# Mutating an antibody Fv against a TrmB family protein

The target was a putative TrmB family transcription factor from Gammaproteobacteria, possibly a single domain of it.

Target sequence: MLKRVMQLGRADIGEIAQGLPQERSVVSRHLQMLLEAGIVRGTKVSRQMFYEVDGPAVVARLEAILEHMKSLAPFCCPGTS

Starting design, numbered sequentially along each chain: VH: QVQLQQSGAELVKPGASVKLSCKASGYNFAINYMQWVKQRPGQGLEWIGEIFPVLGTTNYNQKFKGKATLTVDTSSSTAYMQLSSLTSEDSAVYYCANHTYENDYWGQGTTLTVSS VL: DVVMTQTPLSLPVSLGDQASISCRSSQSLLSSKGNNYLHWYLQKPGQSPKLLIYKASNRFSGVPDRFSGSGSGTDFTLKISRVEAEDLGVYFCSQDKTLPPTFGGGTKLEIK

This is the structural model for those sequences.
């Protein structure tokens, strides 16, 4: 699903679901999970919701993961310095 | 089937606060805006505001800022509207609603009467 | 706020007549993508409003084809080609191009 959203850029739930084998309700639940995680953001235009990957939020999460891995490096990879 | 079940009629005194509820079923509550609308006899319909349940983010009609506070409990699929500092101008029927181009869901309305 | 002006306020008709209701907005409801964010509702006595027409001219699911919407920009019309008893009630236009969404004052469709 995330790949589909990335390919479309900014899309409504119908456009996202059209290219996926899952039922509409499963797509809806995955969108909820991605919204909760901050990976996807929603924009409302009139009565229509559009979804897109929140690039800055994803980058920030990857940076935080990298920083955490750096803090573990002395413990997992002795002598690599 | 989709249902929006609103709390029962309220009779309250001026200056009090009241919290109205709207329980949703039959659709994904978390990713659908819940809107609130006021209807007074002879005054038509007024949009109060809306809330996006998954994020708790709100948009208010400026006229109702400070009067209305929208909240949700996603675990129970219930939306709430608190109205504060009640006056007779707040006596109305209040609807919760979810509007898309595929769906048009309205609660049955809650009558609020503010009377001394 | 966008002011929505409906005329007439009351529309007495005989069953089988054509009815026409006007809605005028204080600002254009036409988007750069060609959508008119103007919607029509019917509220029957004792009921919540129900959507009839969205984006000026699209009938909502289950709405009979005797209902049609037209217009663009600031001037919009709802037509009922042959009024039936079940069509009686108050009709509202609304816009949601610009926050806050606003409603017309309503038109009561009633029997002569």
């Amino acid at each position: 699903m995330l790949k589909r959203v990335m390919q479309l850029g900014r899309a409504d739930i119908g456009e996202i679901a059209q290219g996926l084998p899952q039922e509409r309700s499963v797509v809806s639940r995955h969108l909820q999970m991605l919204l909760e995680a901050g990976i996807v953001r929603g924009t409302k235009v009139s009565r229509q919701m559009f979804y897109e990957v929140d690039g800055p939020a994803v980058v920030a999460r990857l940076e935080a993961i990298l920083e955490h891995m750096k803090s573990l490096a002395p413990f997992c990879c002795p002598g690599t310095s | 089937q989709v249902q929006l079940q609103q709390s029962g009629a309220e009779l309250v005194k001026p200056g009090a606060s009241v919290k109205l509820s709207c329980k949703a079923s039959g659709y994904n509550f978390a990713i659908n805006y819940m809107q609130w609308v006021k209807q007074r006899p002879g005054q038509g319909l007024e949009w109060i505001g809306e809330i996006f349940p998954v994020l708790g983010t709100t948009n208010y009609n400026q006229k109702f800022k400070g009067k209305a506070t929208l909240t949700v409990d996603t675990s129970s699929s219930t939306a709430y509207m608190q109205l504060s500092s009640l006056t007779s101008e707040d006596s109305a029927v209040y609807y919760c609603a979810n509007h898309t181009y595929e769906n048009d869901y309205w609660g049955q309305g809650t009558t609020l009467t503010v009377s001394s | 706020d966008v002011v929505m002006t409906q005329t007439p306020l009351s529309l007495p008709v005989s069953l089988g007549d054509q009815a026409s209701i006007s809605c005028r907005s204080s600002q254009s409801l036409l988007s750069s993508k060609g959508n008119n964010y103007l919607h029509w509702y019917l509220q029957k006595p004792g009921q919540s409003p129900k959507l009839l027409i969205y984006k000026a001219s699209n009938r909502f699911s289950g709405v009979p084809d005797r209902f049609s919407g037209s217009g663009s920009g600031t001037d919009f019309t709802l037509k009922i080609s042959r009024v039936e008893a079940e069509d009686l009630g108050v009709y509202f236009c609304s816009q949601d191009k610009t926050l806050p969404p606003t409603f017309g004052g309503g038109t009561k469709l009633e029997i002569k």

All structures and binding outcomes here were predicted by computation, and none was measured.

## Trial 1

Changing VH E to L at position 50, in CDR-H2, sharply decreased predicted affinity relative to the starting design. E50 had packed against target K44 and formed a salt bridge with it. Leucine cannot pair with that charge, which may explain why no reliable pose emerged.

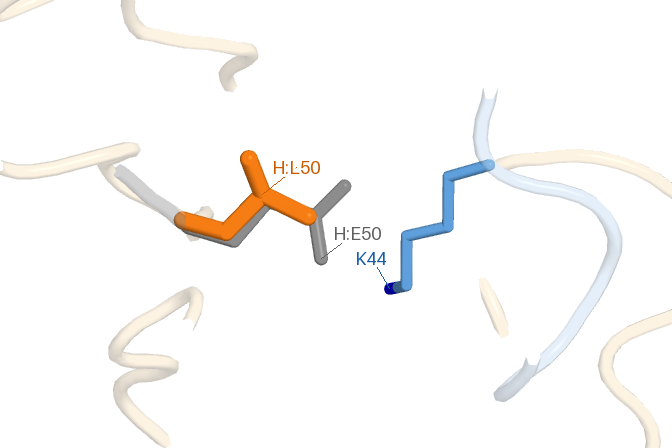
VH E to L at position 50, overlaid on the earlier pose near target K44, with the old side chain gray, the new one orange and target residues blue. In every panel, a dashed line is a polar contact in that particular model; a bond that most other predictions lack is treated as absent in the text.

## Trial 2

Two VH mutations, Y to F at position 33 (CDR-H1) and E to Y at position 50, together ranked far worse. Y33 had rested against target K44 and M49. The variant could not be placed confidently. Losing the K44 salt bridge again was a plausible cause, though the missing Y33 hydroxyl may have contributed.

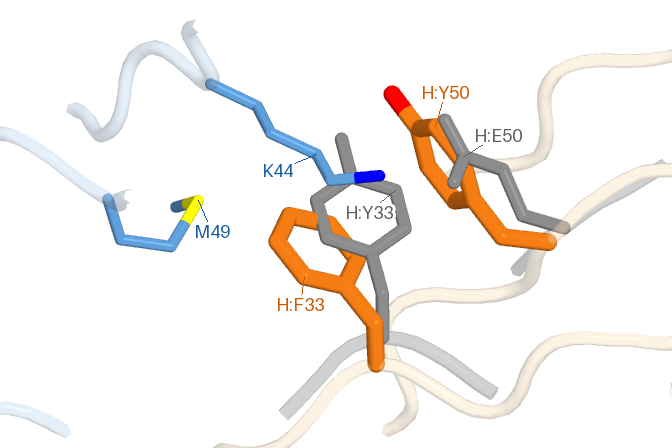
VH Y to F at position 33 and E to Y at position 50, overlaid on the earlier pose near target K44 and M49.

## Trial 3

VL D to P at position 96, in CDR-L3, was expected to hurt binding badly. D96 had hydrogen-bonded to target S46 and formed a salt bridge with R47. Proline's side chain can do neither and restricts the backbone, and the modelled pose became uncertain.

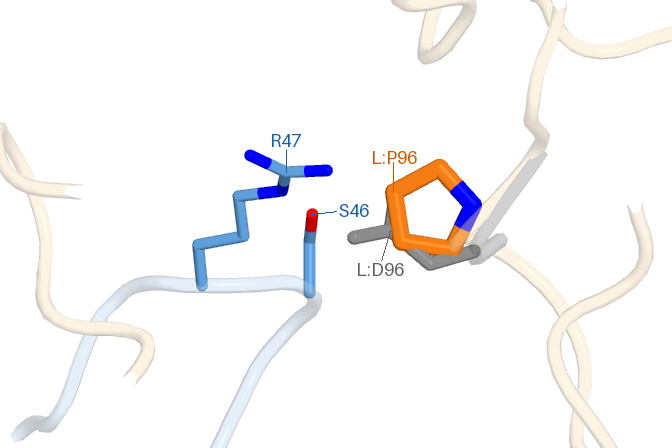
VL D to P at position 96, overlaid on the earlier pose near target S46 and R47.

## Trial 4

With VH L to M at position 55 (CDR-H2) and Y to F at position 101 (CDR-H3), predicted affinity was essentially unchanged. Both side chains at 55 only grazed target L35. F101 lost tyrosine's hydrogen bond to target S46 but still packed against R47 and added Q48, suggesting that the hydroxyl was dispensable.

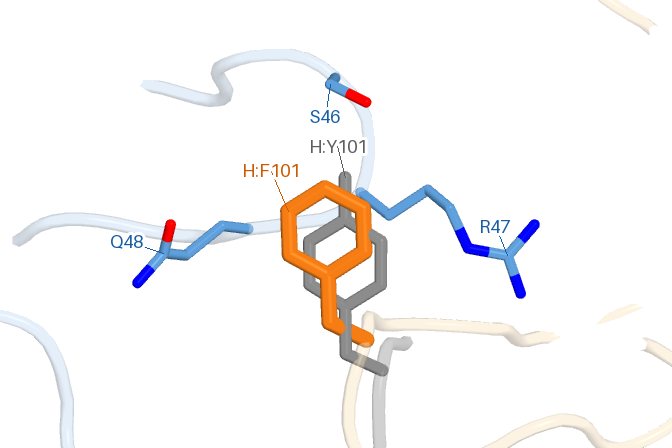
VH Y to F at position 101, with target S46, R47 and Q48.

## Trial 5

Combining VH Y to E at position 101 with VL D to T at position 96 was expected to reduce affinity greatly. Both original residues had engaged target S46 and R47, and the variant had no dependable pose. Glutamate at 101 evidently could not make up for losing the ring and the aspartate together, but the mutations could not be judged separately.

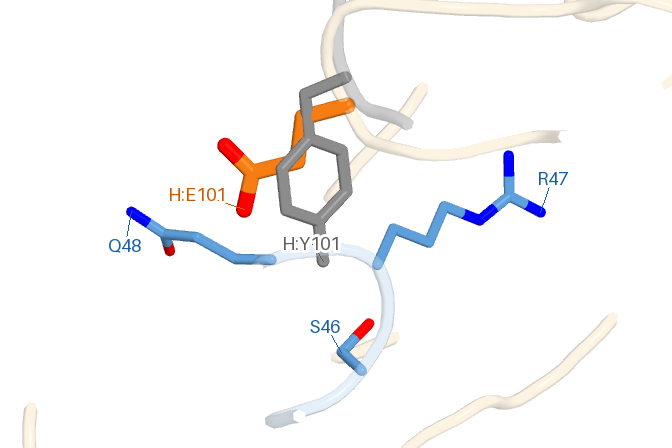
VH Y to E at position 101, overlaid on the earlier pose near target S46, R47 and Q48.

## Trial 6

The design ranked far worse with VH Y to L at position 33, and its placement was unresolved. Leucine is shorter and branched, so it probably could not reproduce the broad surface that tyrosine had laid against target K44 and M49.

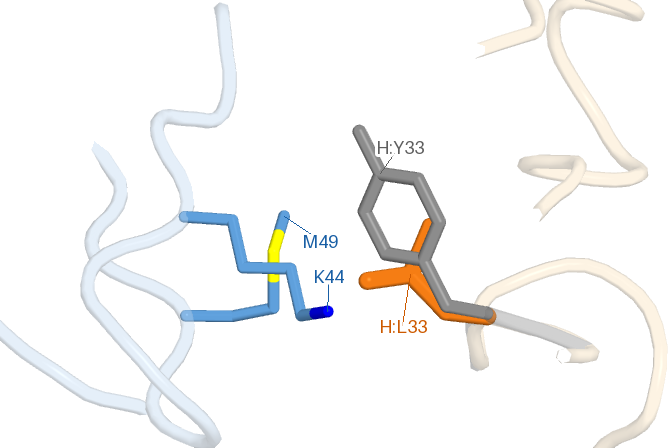
VH Y to L at position 33, overlaid on the earlier pose near target K44 and M49.

## Trial 7

In VH CDR-H3, T to N at position 100 plus Y to F at position 101 ranked about level with the starting design. T100 had scarcely met target R47, whereas N100 made a backbone hydrogen bond to it. F101 again gave up target S46 and picked up Q48, with no net benefit from the pair.

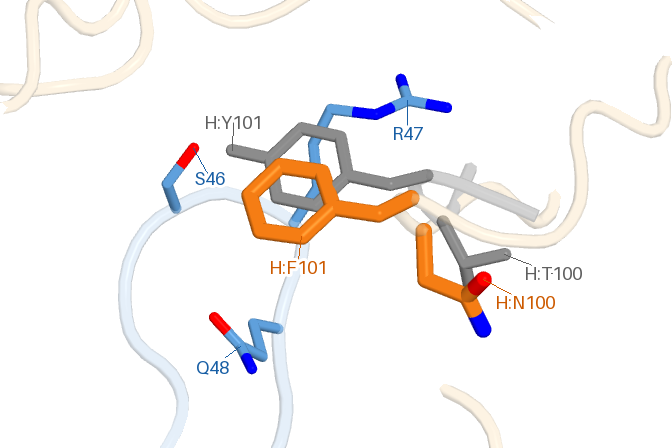
VH T to N at position 100 and Y to F at position 101, with target S46, R47 and Q48.

## Trial 8

VH H to D at position 99 and E to T at position 102, both in CDR-H3, were expected to make little difference. D99 replaced histidine's packing against target R47 with a salt bridge, and VH Y101 reached target Q48. T102 lost glutamate's salt bridge to target R24, so gains and losses may have cancelled.

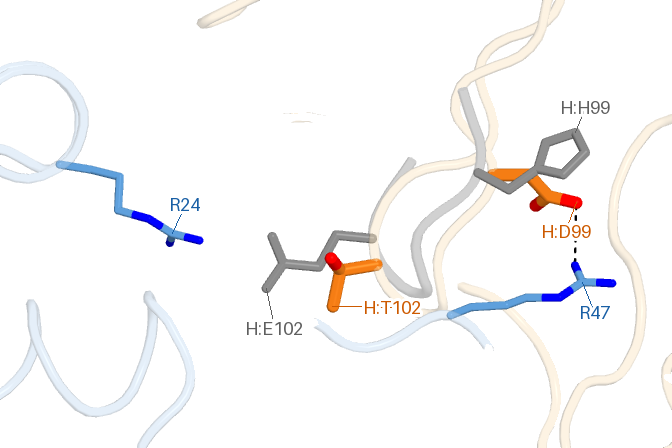
VH H to D at position 99 and E to T at position 102, with target R24 and R47.

## Trial 9

Predicted affinity increased with VH L to K at position 55. Leucine had only brushed target L35, but the long, flexible lysine hydrogen-bonded to its backbone, a likely source of the gain.

Elsewhere, VH Y101 packed against target Q48. Target R47 gained contact with VL L51 and switched its salt bridge from VL D96 to VH D104. This variant became the best design so far.

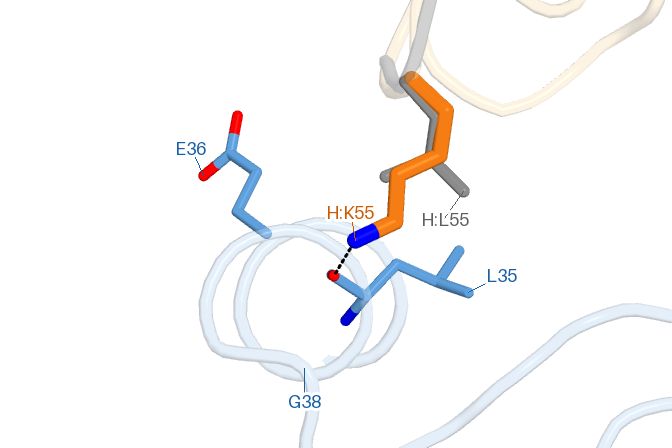
VH L to K at position 55, with target L35, E36 and G38.

## Trial 10

Adding VH F to W at position 52 (CDR-H2) and H to F at position 99 was expected to enhance affinity further. F52 had packed only against target M49, while the larger tryptophan also covered L35 and G42. F99 lay against target R47, as histidine had. The wider coverage by W52 offered a plausible explanation, but neither mutation was tested alone.

The salt bridge between VL D96 and target R47 returned, and the recent VH Y101 and VL L51 contacts disappeared. Both mutations joined VH K55 in the best design so far.

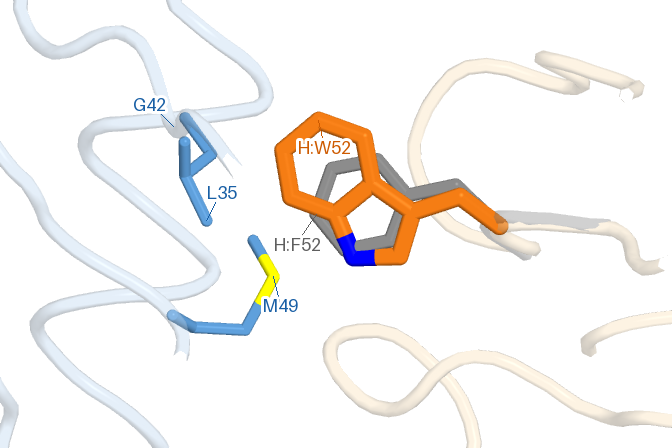
VH F to W at position 52, with target L35, G42 and M49.

## Trial 11

VH V to N at position 54 (CDR-H2), paired with VL H to D at position 39 (CDR-L1), ranked far worse than the best design so far. Valine had packed against target L35 and E36, which the polar asparagine hardly reached. Nearby, VH W52 lost target G42 and VH K55 lost its bond to target L35.

D39 traded packing for a salt bridge with target R47, VL K55 gained a hydrogen bond to target Q48, and the bond from VL D96 to target S46 became a backbone one. Loosened CDR-H2 packing may have outweighed the new polar contacts, although D39 could also have hurt.

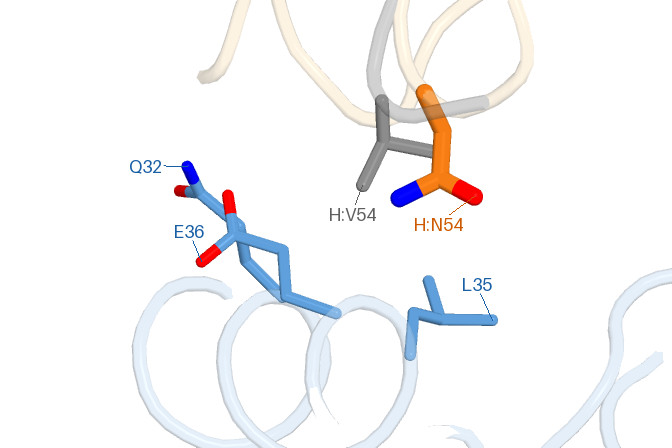
VH V to N at position 54, with target Q32, L35 and E36.

## Trial 12

VL S to T at position 94, in CDR-L3, left predicted affinity about the same. Both residues made only marginal contact with target R47, so the extra methyl group apparently added little.

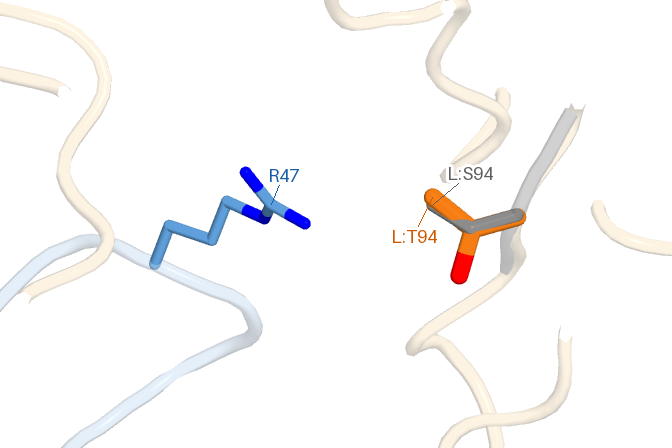
VL S to T at position 94, with target R47.

## Trial 13

VH T to E at position 100 with Y to L at position 101 was expected neither to help nor to hurt. Despite its complementary charge, E100 stayed at the fringe of target R47. L101 packed against target Q48 instead of S46 and R47, suggesting that a ring was not essential here.

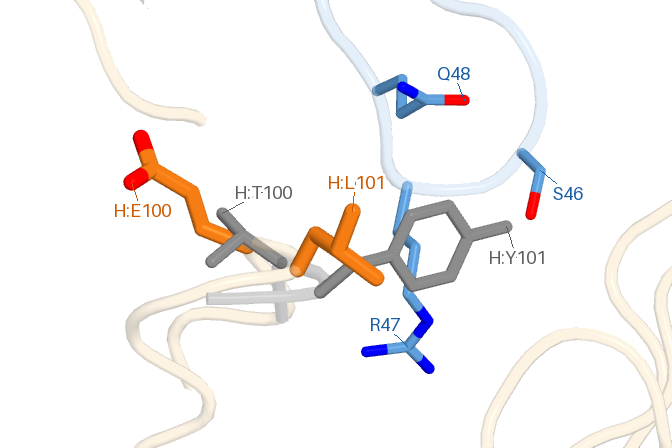
VH T to E at position 100 and Y to L at position 101, with target S46, R47 and Q48.

## Trial 14

The ranking held steady with VH T to Q at position 100. The longer glutamine engaged target R47 no more than threonine had.

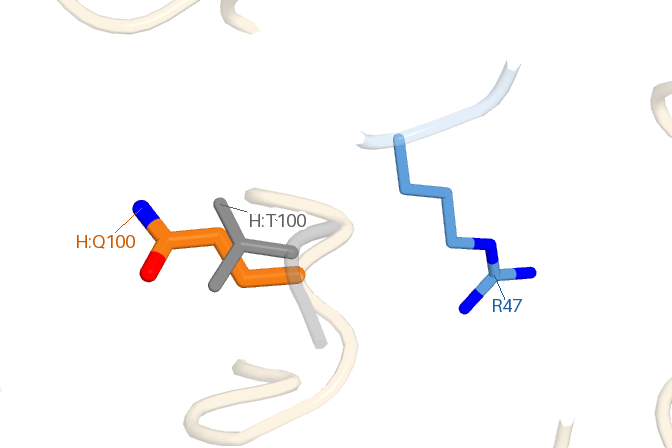
VH T to Q at position 100, with target R47.

## Trial 15

Predicted affinity hardly moved when VH A to N at position 30 (CDR-H1) accompanied T to Q at position 100. N30 packed against target Q32 like alanine, without adding a hydrogen bond, and Q100 remained peripheral to target R47.

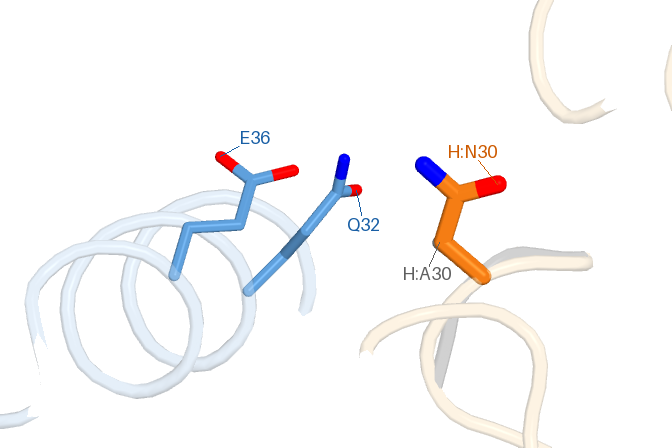
VH A to N at position 30, with target Q32 and E36.

## Trial 16

On its own, VH V to S at position 54 was expected to reduce affinity severely. No trustworthy pose was found. Like asparagine, serine is polar and lacks valine's methyl groups, supporting the inference that target L35 and E36 needed nonpolar packing here.

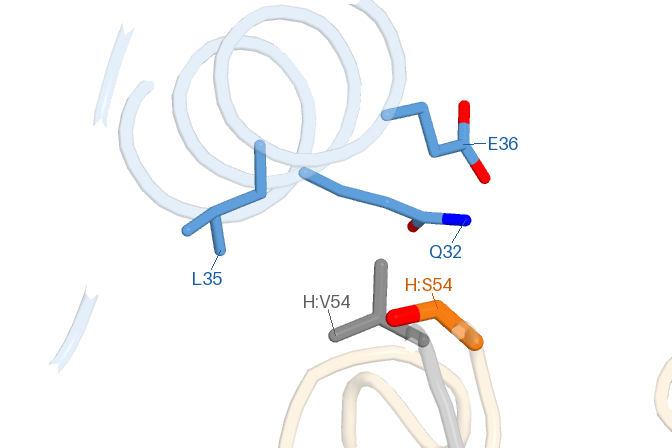
VH V to S at position 54, overlaid on the earlier pose near target Q32, L35 and E36.

## Trial 17

VH D to N at position 104, in CDR-H3, caused a large decrease in predicted affinity. Both residues only skirted target R47, so the contacts did not explain the result. The negative charge may have mattered, given the salt bridge modelled in trial 9.

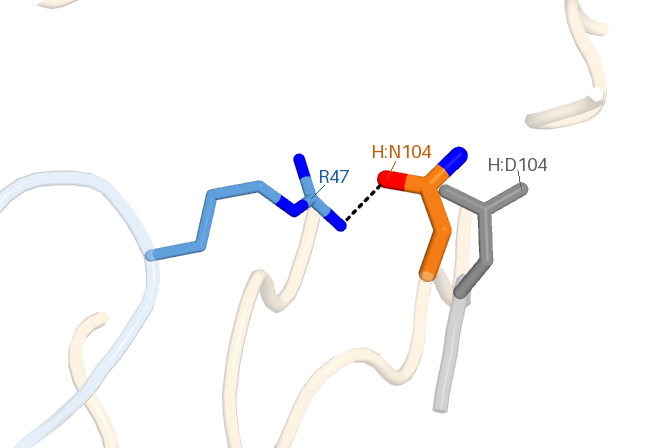
VH D to N at position 104, with target R47.

## The final design

The best design overall came from trial 10, carrying VH F to W at position 52, L to K at position 55 and H to F at position 99. It ranked far better than the start, with moderate confidence in its predicted interface.

Final sequence: VH: QVQLQQSGAELVKPGASVKLSCKASGYNFAINYMQWVKQRPGQGLEWIGEIWPVKGTTNYNQKFKGKATLTVDTSSSTAYMQLSSLTSEDSAVYYCANFTYENDYWGQGTTLTVSS VL: DVVMTQTPLSLPVSLGDQASISCRSSQSLLSSKGNNYLHWYLQKPGQSPKLLIYKASNRFSGVPDRFSGSGSGTDFTLKISRVEAEDLGVYFCSQDKTLPPTFGGGTKLEIK

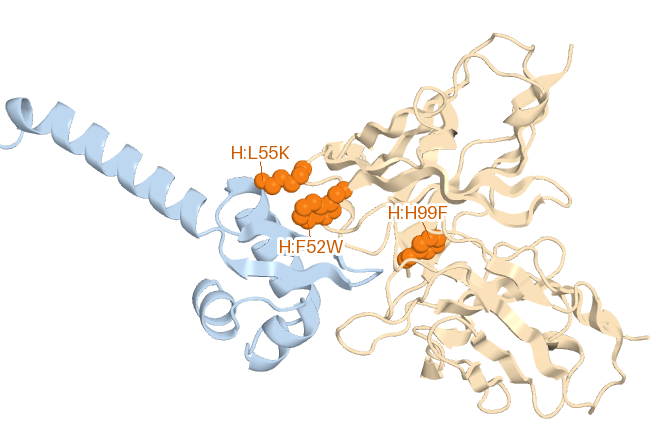
The final complex, with the target pale blue, the binder pale orange and side chains that differ from the start as orange spheres.

## What this target wants from a binder

Along the target helix, the predictions favored nonpolar VH V54 against L35 and E36, and VH K55 donating a hydrogen bond to the L35 backbone. Bulky VH W52, introduced together with F99, spanned target L35, G42 and M49. VH N28 and I31 engaged target S28 and Q32 but were never varied.

At the target strands, they favored acidic VH E50 opposite K44 and aromatic VH Y33 over K44 and M49. At the S46 and R47 loop, they favored acidic VL D96 and VH D104, with VH F99 and VL Y37, H39 and Y41 providing packing. VH position 100 was permissive, and 101 tolerated phenylalanine or leucine.

The predictions argued against removing the charge at VH 50, VH 104 or VL 96, replacing the VH 33 ring with leucine, or making VH 54 polar. None of the variants that placed another acid near target R47 ranked better.